# Fitting a nanobody to a YbhB/YbcL family protein

How can a binder grip a surface made mostly of loops, where charged side chains lie beside prolines and phenylalanines? It must cover nonpolar patches without stranding polar groups. That is the problem posed by this YbhB/YbcL family Raf kinase inhibitor-like protein from Actinomycetes.

Target sequence: MTPHEPAREGSIRVTGGTGDDCCVQPGVNEGDEIPRRFTCDGIDVSPPLNFTGLPEQTAELAVLVEDPDAPTGTFTHWVMWGIEPDLSGLGEGEAPTGAVQGRNDFGRRAYGGPSPPRGRSHRYVFEVLALSEPLGLAEGASAADLRRATAGKVLASGRLTGRYRRG

Starting nanobody: QVQLVETGGGSVQAGDSLTLSCAASERISSLYILGWYRQVPGKEREPVAALLVLDDRTNYADSVEGRFTISRDNAKNTMYLRMSSLKPEDTAVYYCAALELRRGYQGEQYWGQGTQVTVSS

Structure prediction before any mutation:
């Protein structure tokens, strides 16, 4: 690390499941179309996520799912924190015991799947943050609230990007 | 079915202002995303401005940022695009658009018929 650069935030590997890897439905693959099951056109459940490379000092995890290609600017699909640092992933549709969900841009405290306007493919970024200390955010906090609360506390992060197009 | 009707287009000089209106057949307060797009012949329709009904958050194309303003009036059931400091490159057919929610997720995107805006140098 050079003297003029801040300490580098570590990296987490975030992957989705595939049909070949287990007895569950296919998950999100990097750069690929998100399976319909996890979208507004399916049953709209959160996809399974796997993470590795969490720093040992991790106190809490947060998950943030956003569409940077939405017409209104970045659109929040899922905000969750208070996730135990010893988890290696989340199952399909799972909100772990003790986890706290914030308000997405549909106005709900839940995952909301891809729902882009017809025509163009949008990216959906599943981001996992490893935090140095627990957050004190109230349930229903926004993505902006989460970003403010995590400032200076992110030890490592990772992303998994899928795409989805309606029609 | 949501029907959208644009009005307010016309010919103006560079530097002028113009406000487009879009009347909706259903309550705009119950829609999801309101927007304006424009199309130059031979090119694809491009986004200009969008408004999220949930909290009135807005977004603009870089080419119009600081010059154009999207807004709505729920009582008149109308959305607007106020265009100031118009340039010849703003010449296009302008369309209003609305995306509805159905059961919180699914919805159709509806389009107006379009209104011509012509800006002379």
């Amino acid at each position: 690390m050079t003297p003029h650069e801040p300490a580098r935030e570590g990296s987490i590997r975030v992957t989705g499941g595939t049909g070949d890897d287990c007895c569950v439905q296919p998950g999100v693959n990097e750069g690929d179309e998100i399976p319909r099951r996890f979208t507004c056109d399916g049953i709209d459940v959160s996809p399974p996520l796997n993470f590795t490379g969490l720093p040992e000092q991790t106190a809490e995890l947060a998950v943030l799912v956003e569409d940077p290609d939405a017409p209104t600017g970045t659109f929040t699909h899922w905000v969750m924190w208070g996730i135990e640092p010893d988890l290696s992933g989340l199952g399909e549709g799972e909100a772990p015991t003790g986890a706290v969900q914030g308000r997405n841009d549909f106005g709900r405290r839940a995952y909301g799947g891809p729902s882009p306007p017809r025509g163009r493919s949008h990216r959906y970024v599943f981001e996992v943050l490893a935090l140095s200390e627990p957050l004190g955010l109230a349930e229903g906090a926004s993505a902006a609230d989460l970003r403010r609360a995590t400032a200076g506390k992110v030890l490592a992060s990772g992303r998994l990007t899928g795409r989805y197009r309606r029609g | 079915q949501v029907q959208l009707v644009e009005t307010g287009g016309g010919s103006v000089q560079a530097g002028d202002s113009l406000t487009l209106s879009c009347a909706a057949s259903e309550r705009i307060s119950s829609l999801y995303i309101l927007g304006w797009y424009r199309q130059v012949p031979g090119k694809e329709r491009e986004p200009v401005a969008a408004l999220l009904v949930l909290d009135d958050r807005t977004n603009y194309a870089d080419s119009v940022e600081g010059r154009f303003t999207i807004s709505r009036d729920n009582a008149k059931n109308t959305m607007y695009l106020r265009m100031s400091s118009l340039k010849p490159e703003d010449t296009a057919v302008y369309y209003c658009a609305a995306l509805e929610l159905r059961r919180g997720y699914q919805g159709e995107q509806y389009w107006g018929q379009g209104t011509q805006v012509t800006v002379s140098s």

All structures and outcomes here come from computer prediction, not experiment. Numbering is sequential along each chain, not by an antibody scheme. Each design is compared with the best so far, called the working design. Changes always refer to the binder.

## CDR2 and CDR3 beside the target's aspartates

Q: In CDR2, Leu54 rests against target Asp105 and Gly107. What does Leu54Glu do?

A: It is predicted to be harmful, and no reliable pose emerges. Glutamate probably gives up nonpolar packing while bringing negative charge near the aspartate.

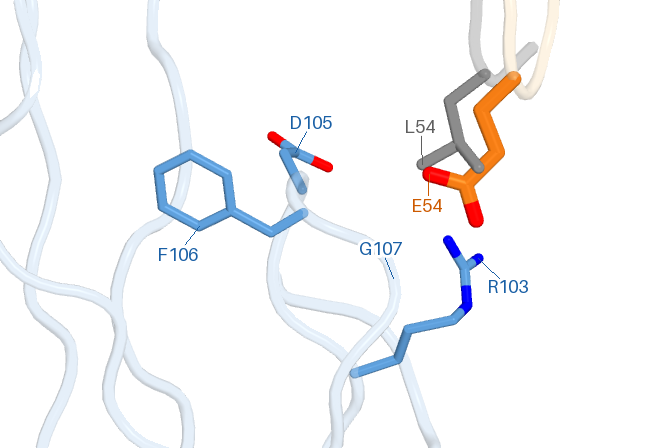
Leu54Glu near target Asp105, Phe106 and Gly107, with the old side chain gray, the new one orange and target residues blue. Dashes in these pictures mark polar contacts in a single prediction; the text goes by what most predictions agree on, which may be fewer bonds.

Q: CDR2's Arg57 forms a salt bridge with target Asp105. CDR3's Tyr105 touches target Cys40, Asp44 and Arg108, hydrogen bonding to Asp44. How does Arg57Lys + Tyr105Asn fare?

A: The modelled interface deteriorates, leaving the pose uncertain. Lysine's shorter reach or the missing ring could be responsible.

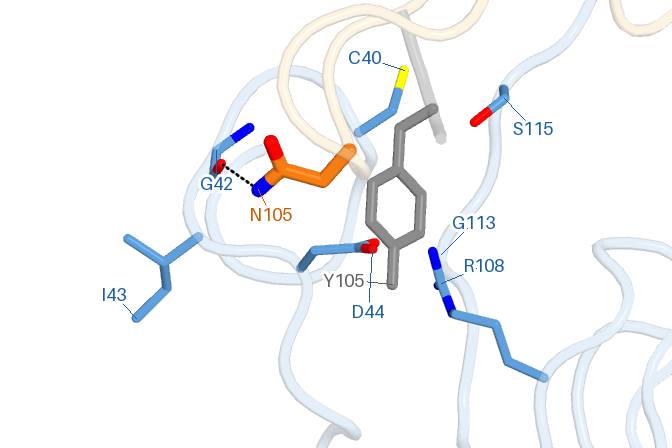
Tyr105Asn near target Cys40, Asp44 and Arg108.

Q: What if Arg57Tyr alone replaces that salt-bridging arginine?

A: The design is predicted to bind far worse, with no dependable pose. Neutral tyrosine cannot form the salt bridge, a likely cause.

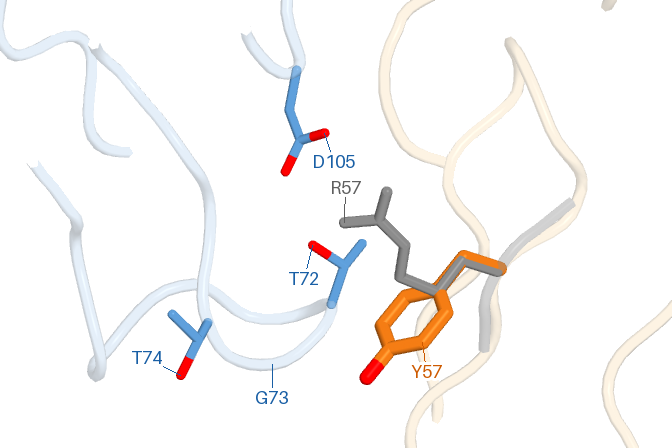
Arg57Tyr, laid onto the earlier design's pose, near target Thr74 and Asp105.

Q: How about Tyr105His, at the ring touching target Cys40, Asp44 and Arg108?

A: It is predicted to be harmless, though no gain, so the starting design stays. Histidine keeps only the Cys40 contact, suggesting that tyrosine's other contacts are dispensable.

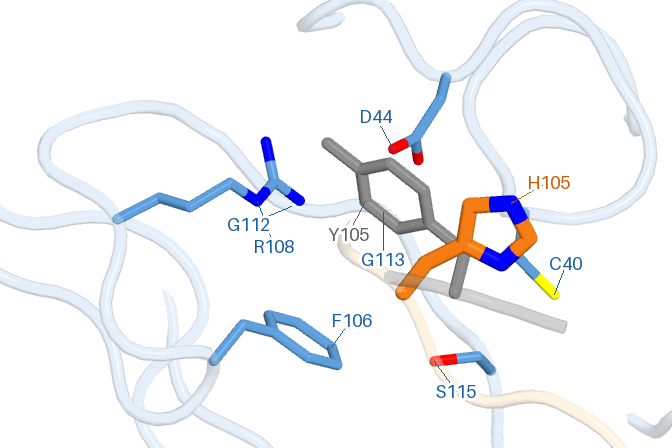
Tyr105His near target Cys40, Asp44 and Arg108.

## CDR3 and the leucines of CDR2

Q: The binder's Gly107, in CDR3, has no steady target contact. What follows from Gly107Gln?

A: The modelled interface improves, and this becomes the working design. Glutamine lies against target Ser115 and hydrogen bonds to its backbone, while its own backbone bonds to target Arg166. These links plausibly anchor the loop. Binder Leu101 also gains contact with target Phe106, although binder Tyr105 loses its Cys40 contact and Asp44 hydrogen bond.

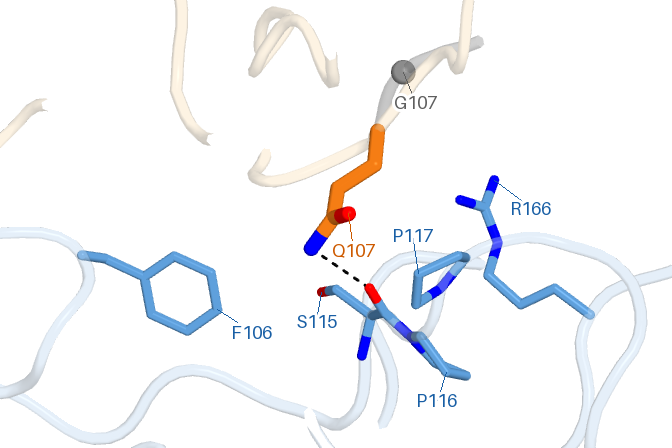
Gly107Gln near target Ser115, Pro116, Pro117 and Arg166.

Q: Leu51, in CDR2, only grazes target Thr72. What is the effect of Leu51Phe?

A: It is predicted to be very harmful, and the pose becomes unreliable. Target contacts do not explain this; perhaps the ring disturbs the nanobody's own packing.

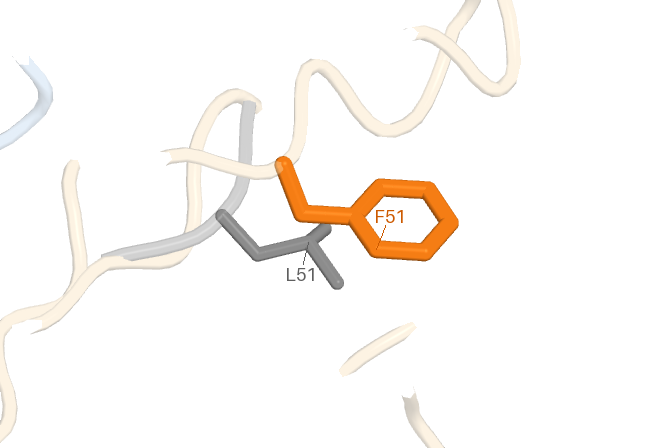
Leu51Phe, with no target residue close enough to be drawn.

Q: Binder Tyr105 now touches target Asp44, Phe106, Gly112 and Arg108, hydrogen bonding to the last. What does Tyr105Arg bring?

A: Predicted binding stays about level, and the change is not kept. A salt bridge to Asp44 appears to compensate for the ring's lost contacts.

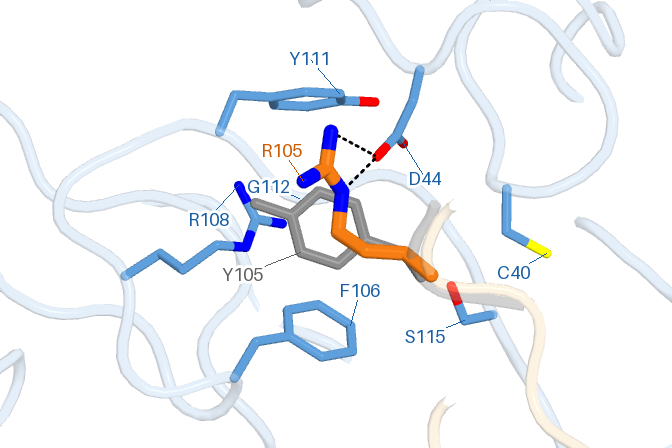
Tyr105Arg near target Asp44, Phe106 and Arg108.

Q: CDR3's Leu99 sits against target Pro117. Does Leu99Tyr make a difference?

A: The modelled interface holds steady, so leucine stays. Tyrosine meets the same proline, while binder Tyr105 loses contact with target Asp44. Extra bulk seems to add little.

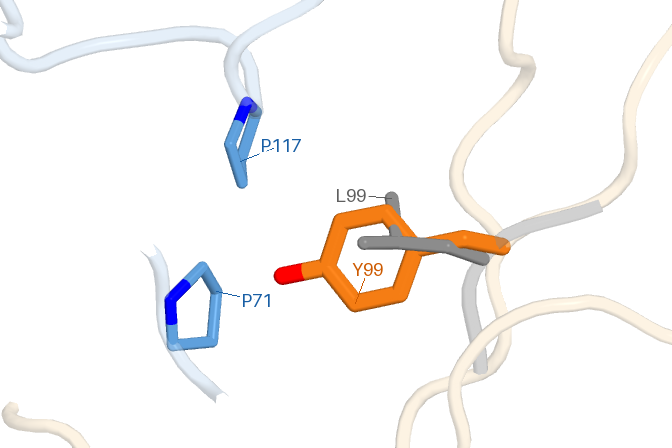
Leu99Tyr near target Pro71 and Pro117.

Q: What happens with Leu54Thr, where leucine covers target Asp105 and Gly107?

A: The design is predicted to bind much worse and has no trustworthy pose. Since neutral threonine suffers as well as glutamate, losing leucine's nonpolar surface is a likelier shared cause than charge.

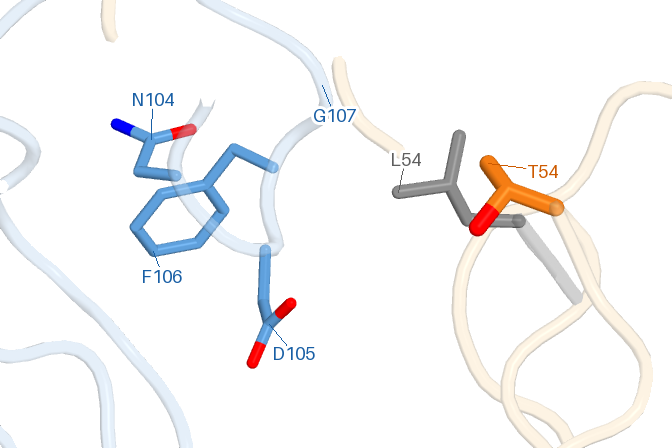
Leu54Thr near target Asp105, Phe106 and Gly107.

Q: Leu99 contacts target Pro117, and Tyr105 contacts target Asp44, Phe106, Arg108 and Gly112. How does Leu99Asp + Tyr105Arg turn out?

A: The pair is predicted to be helpful and joins the working design. Asp99 hardly reaches Pro117. Arg105 lies against Asp44 and hydrogen bonds to the backbone of target Gly42, while its own backbone bonds to target Ser115. The binder's Gln107 gains a backbone bond to Ser115, and its Glu108 a salt bridge with target Arg118. Arginine alone made no difference, so the loop may be resettling because of aspartate or the combination.

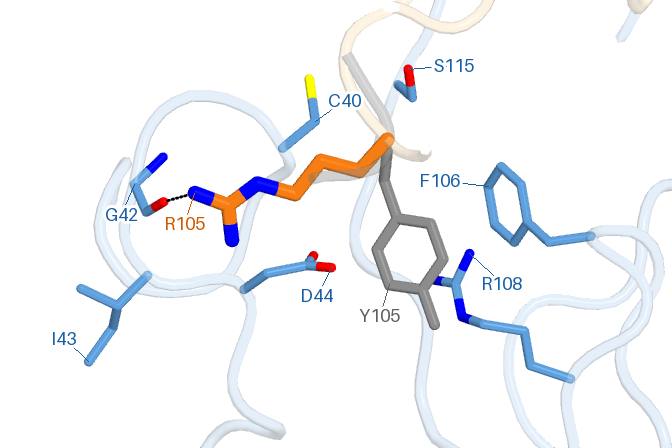
Tyr105Arg near target Gly42, Asp44 and Ser115.

Q: Leu51 skims target Thr72, and Leu52 packs against it. What comes of Leu51Phe + Leu52Ile?

A: The modelled interface deteriorates sharply, with no credible pose. Phe51 was damaging alone and may account for this, leaving isoleucine's effect unknown.

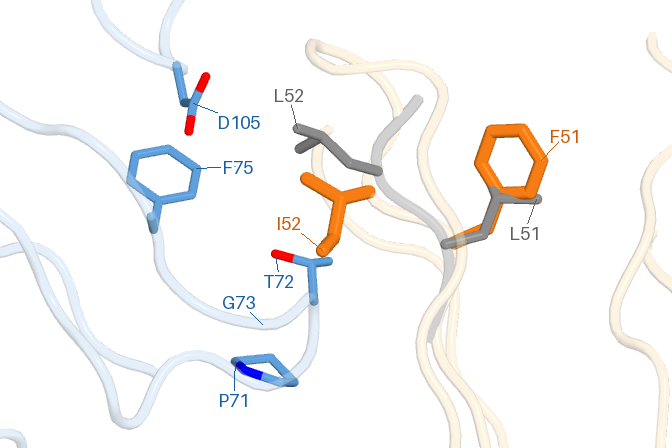
Leu51Phe + Leu52Ile, laid onto the earlier design's pose, near target Pro71, Thr72 and Phe75.

## Around the target's proline-containing loops

Q: Gln107 touches target Pro117, and its backbone hydrogen bonds to target Ser115 and Arg166. What does Gln107Tyr do?

A: It is predicted to bind worse. Tyrosine keeps the Arg166 bond but merely leans on Ser115. The binder's Arg105 also loses its Ser115 bond, and its Gln106 leaves target Cys40. The ring probably shifts the loop.

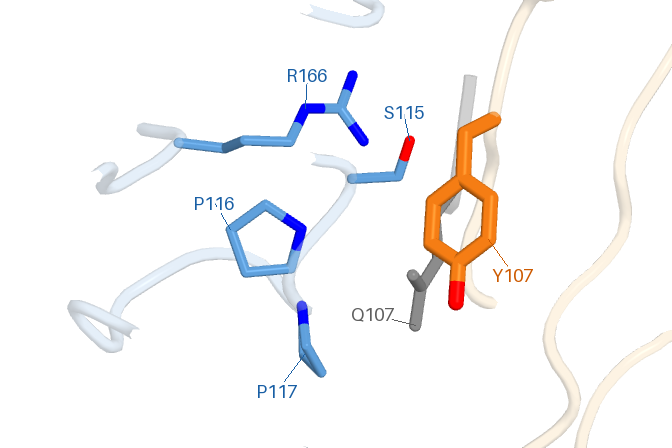
Gln107Tyr near target Ser115, Pro117 and Arg166.

Q: Asp99 makes only glancing contact with target Pro117. What about Asp99His?

A: The modelled interface improves greatly, giving a new working design. Histidine only brushes target Pro71 and Pro117, too little to explain the gain. The effect may be indirect, since binder Gln107 now packs against target Pro116 and regains its side-chain bond to the Ser115 backbone. Removing negative charge near nonpolar prolines may also help.

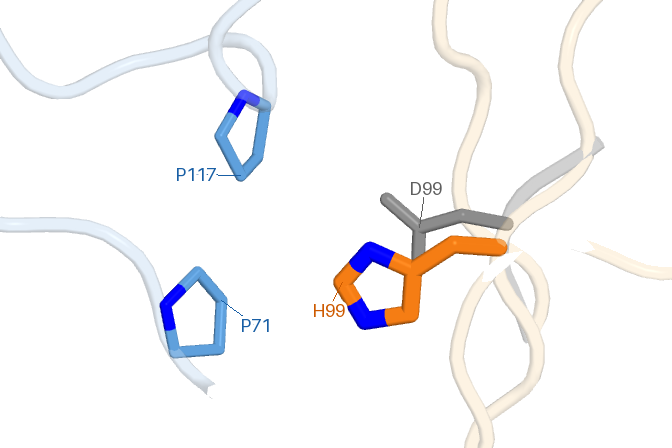
Asp99His near target Pro71 and Pro117.

Q: Gln107 now hydrogen bonds to target Ser115 and Arg166 and covers Pro116 and Pro117. How does Gln107Tyr fare in this setting?

A: It is predicted to be very harmful. Tyrosine touches target Cys40 and Ser115 and retains the Arg166 bond, and binder His99 settles against Pro117. However, this position's Ser115 bonds vanish, as does binder Glu108's salt bridge with target Arg118. Packing apparently cannot replace those polar links.

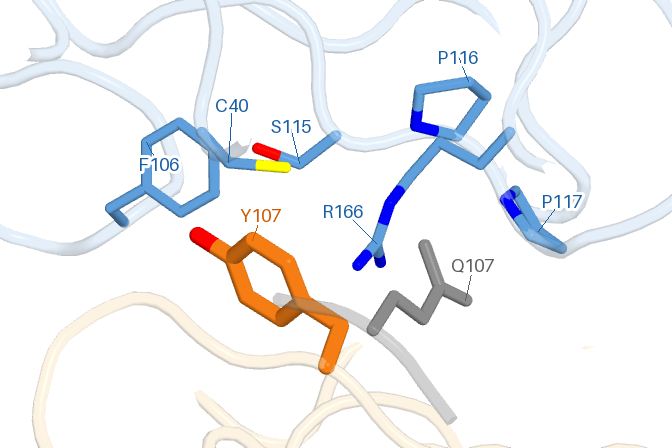
Gln107Tyr near target Cys40, Ser115, Pro116, Pro117 and Arg166.

Q: CDR2's Asp56 has no steady target contact, while Gln107 holds target Ser115, Pro116, Pro117 and Arg166. What results from Asp56Gly + Gln107Tyr?

A: Predicted binding is far worse. Gly56 makes no lasting contact either, and Tyr107 again lacks the Ser115 bonds. The binder's His99 and Gln109 gain contact with Pro117, and its Arg105 gains a bond to target Ile43 but loses one to Ser115. Binder Gln106 releases target Cys40 and Asp41. Tyrosine alone could explain the decline.

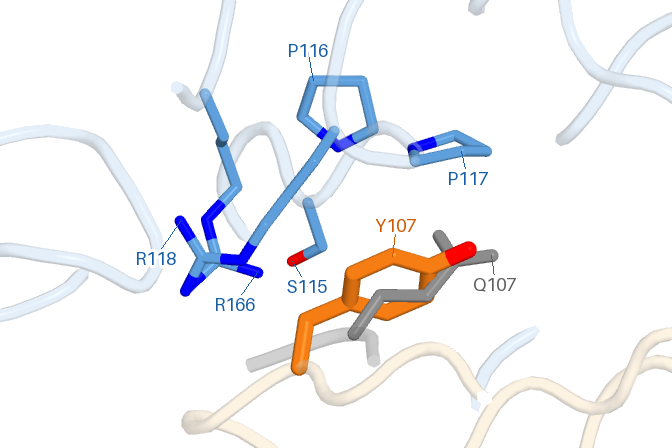
Gln107Tyr near target Ser115, Pro117 and Arg166.

Q: Thr58, in CDR2, lightly touches target Thr72. Does Thr58Ser matter?

A: It is predicted to be harmless but no better, and is not kept. Serine makes the same faint contact, so the methyl group seems unimportant.

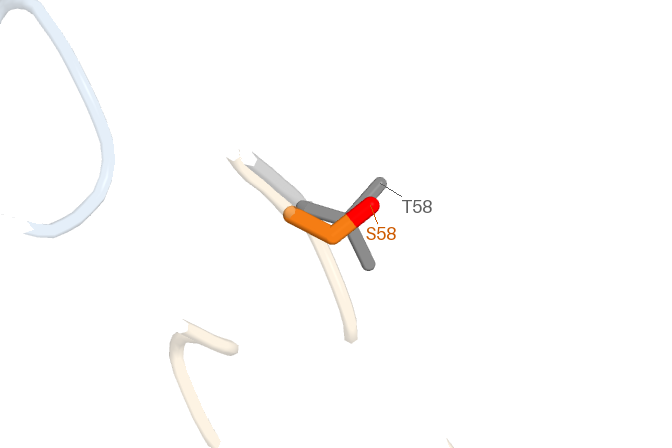
Thr58Ser, with no target residue close enough to be drawn.

Q: Gln107 engages target Ser115, Pro116, Pro117 and Arg166, while CDR3's Gln109 just grazes Pro117. What is the outcome of Gln107Tyr + Gln109Glu?

A: The modelled interface deteriorates severely. Tyr107 packs broadly from target Cys40 to both prolines and Arg166, and Glu109 hydrogen bonds to the backbone of target Arg118. Yet neither Tyr107 nor binder Arg105 bonds to Ser115, and binder Gln106 loses its bond to target Asp41. Every Tyr107 design weakens the Ser115 network, making that the likely cause.

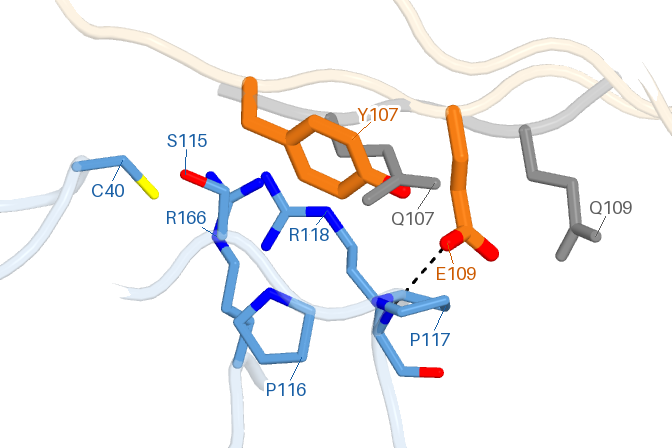
Gln107Tyr + Gln109Glu near target Ser115, Pro117, Arg118 and Arg166.

## What the target wants from a binder

The best design carries Leu99His + Tyr105Arg + Gly107Gln, with histidine reached by way of aspartate. It is predicted to bind far better than the starting nanobody, with a confidently modelled interface.

Final sequence: QVQLVETGGGSVQAGDSLTLSCAASERISSLYILGWYRQVPGKEREPVAALLVLDDRTNYADSVEGRFTISRDNAKNTMYLRMSSLKPEDTAVYYCAAHELRRGRQQEQYWGQGTQVTVSS

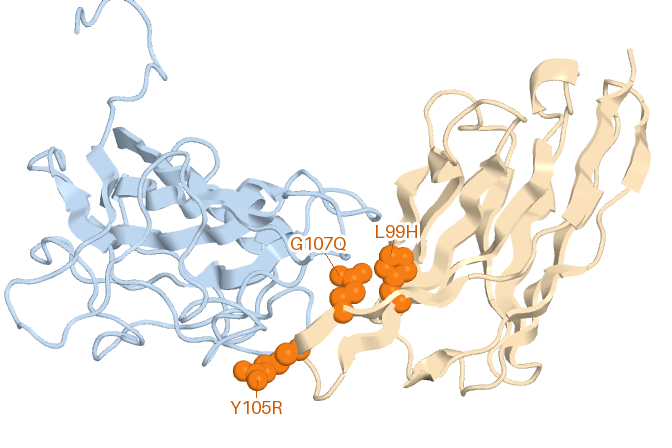
The whole final complex, with the target pale blue, the binder pale orange and side chains that differ from the start as orange spheres.

The predictions favor nonpolar cover on one part of the site. Binder Tyr32 and Leu101 meet target Phe106, and binder Ile33, Ala50 and Leu52 gather around target Thr72, with binder Asn59 bonding to the neighboring Pro71 backbone. Of these, only Leu52 is varied, and never alone. Beside target Asp105, the favored binder residues are nonpolar Leu54 and positively charged Arg57.

In CDR3, the predictions favor a polar network. Glutamine at 107 bonds to target Ser115 and Arg166, and binder Glu108 pairs with target Arg118 and Arg166. Histidine suits binder position 99 despite little direct contact. Position 105 is tolerant, with arginine linking to target Gly42 and Ser115 in the best design.

On the binder, the predictions argue against phenylalanine at 51, glutamate or threonine at 54, tyrosine at 57 or 107, and extra packing that costs the hydrogen bonds to target Ser115.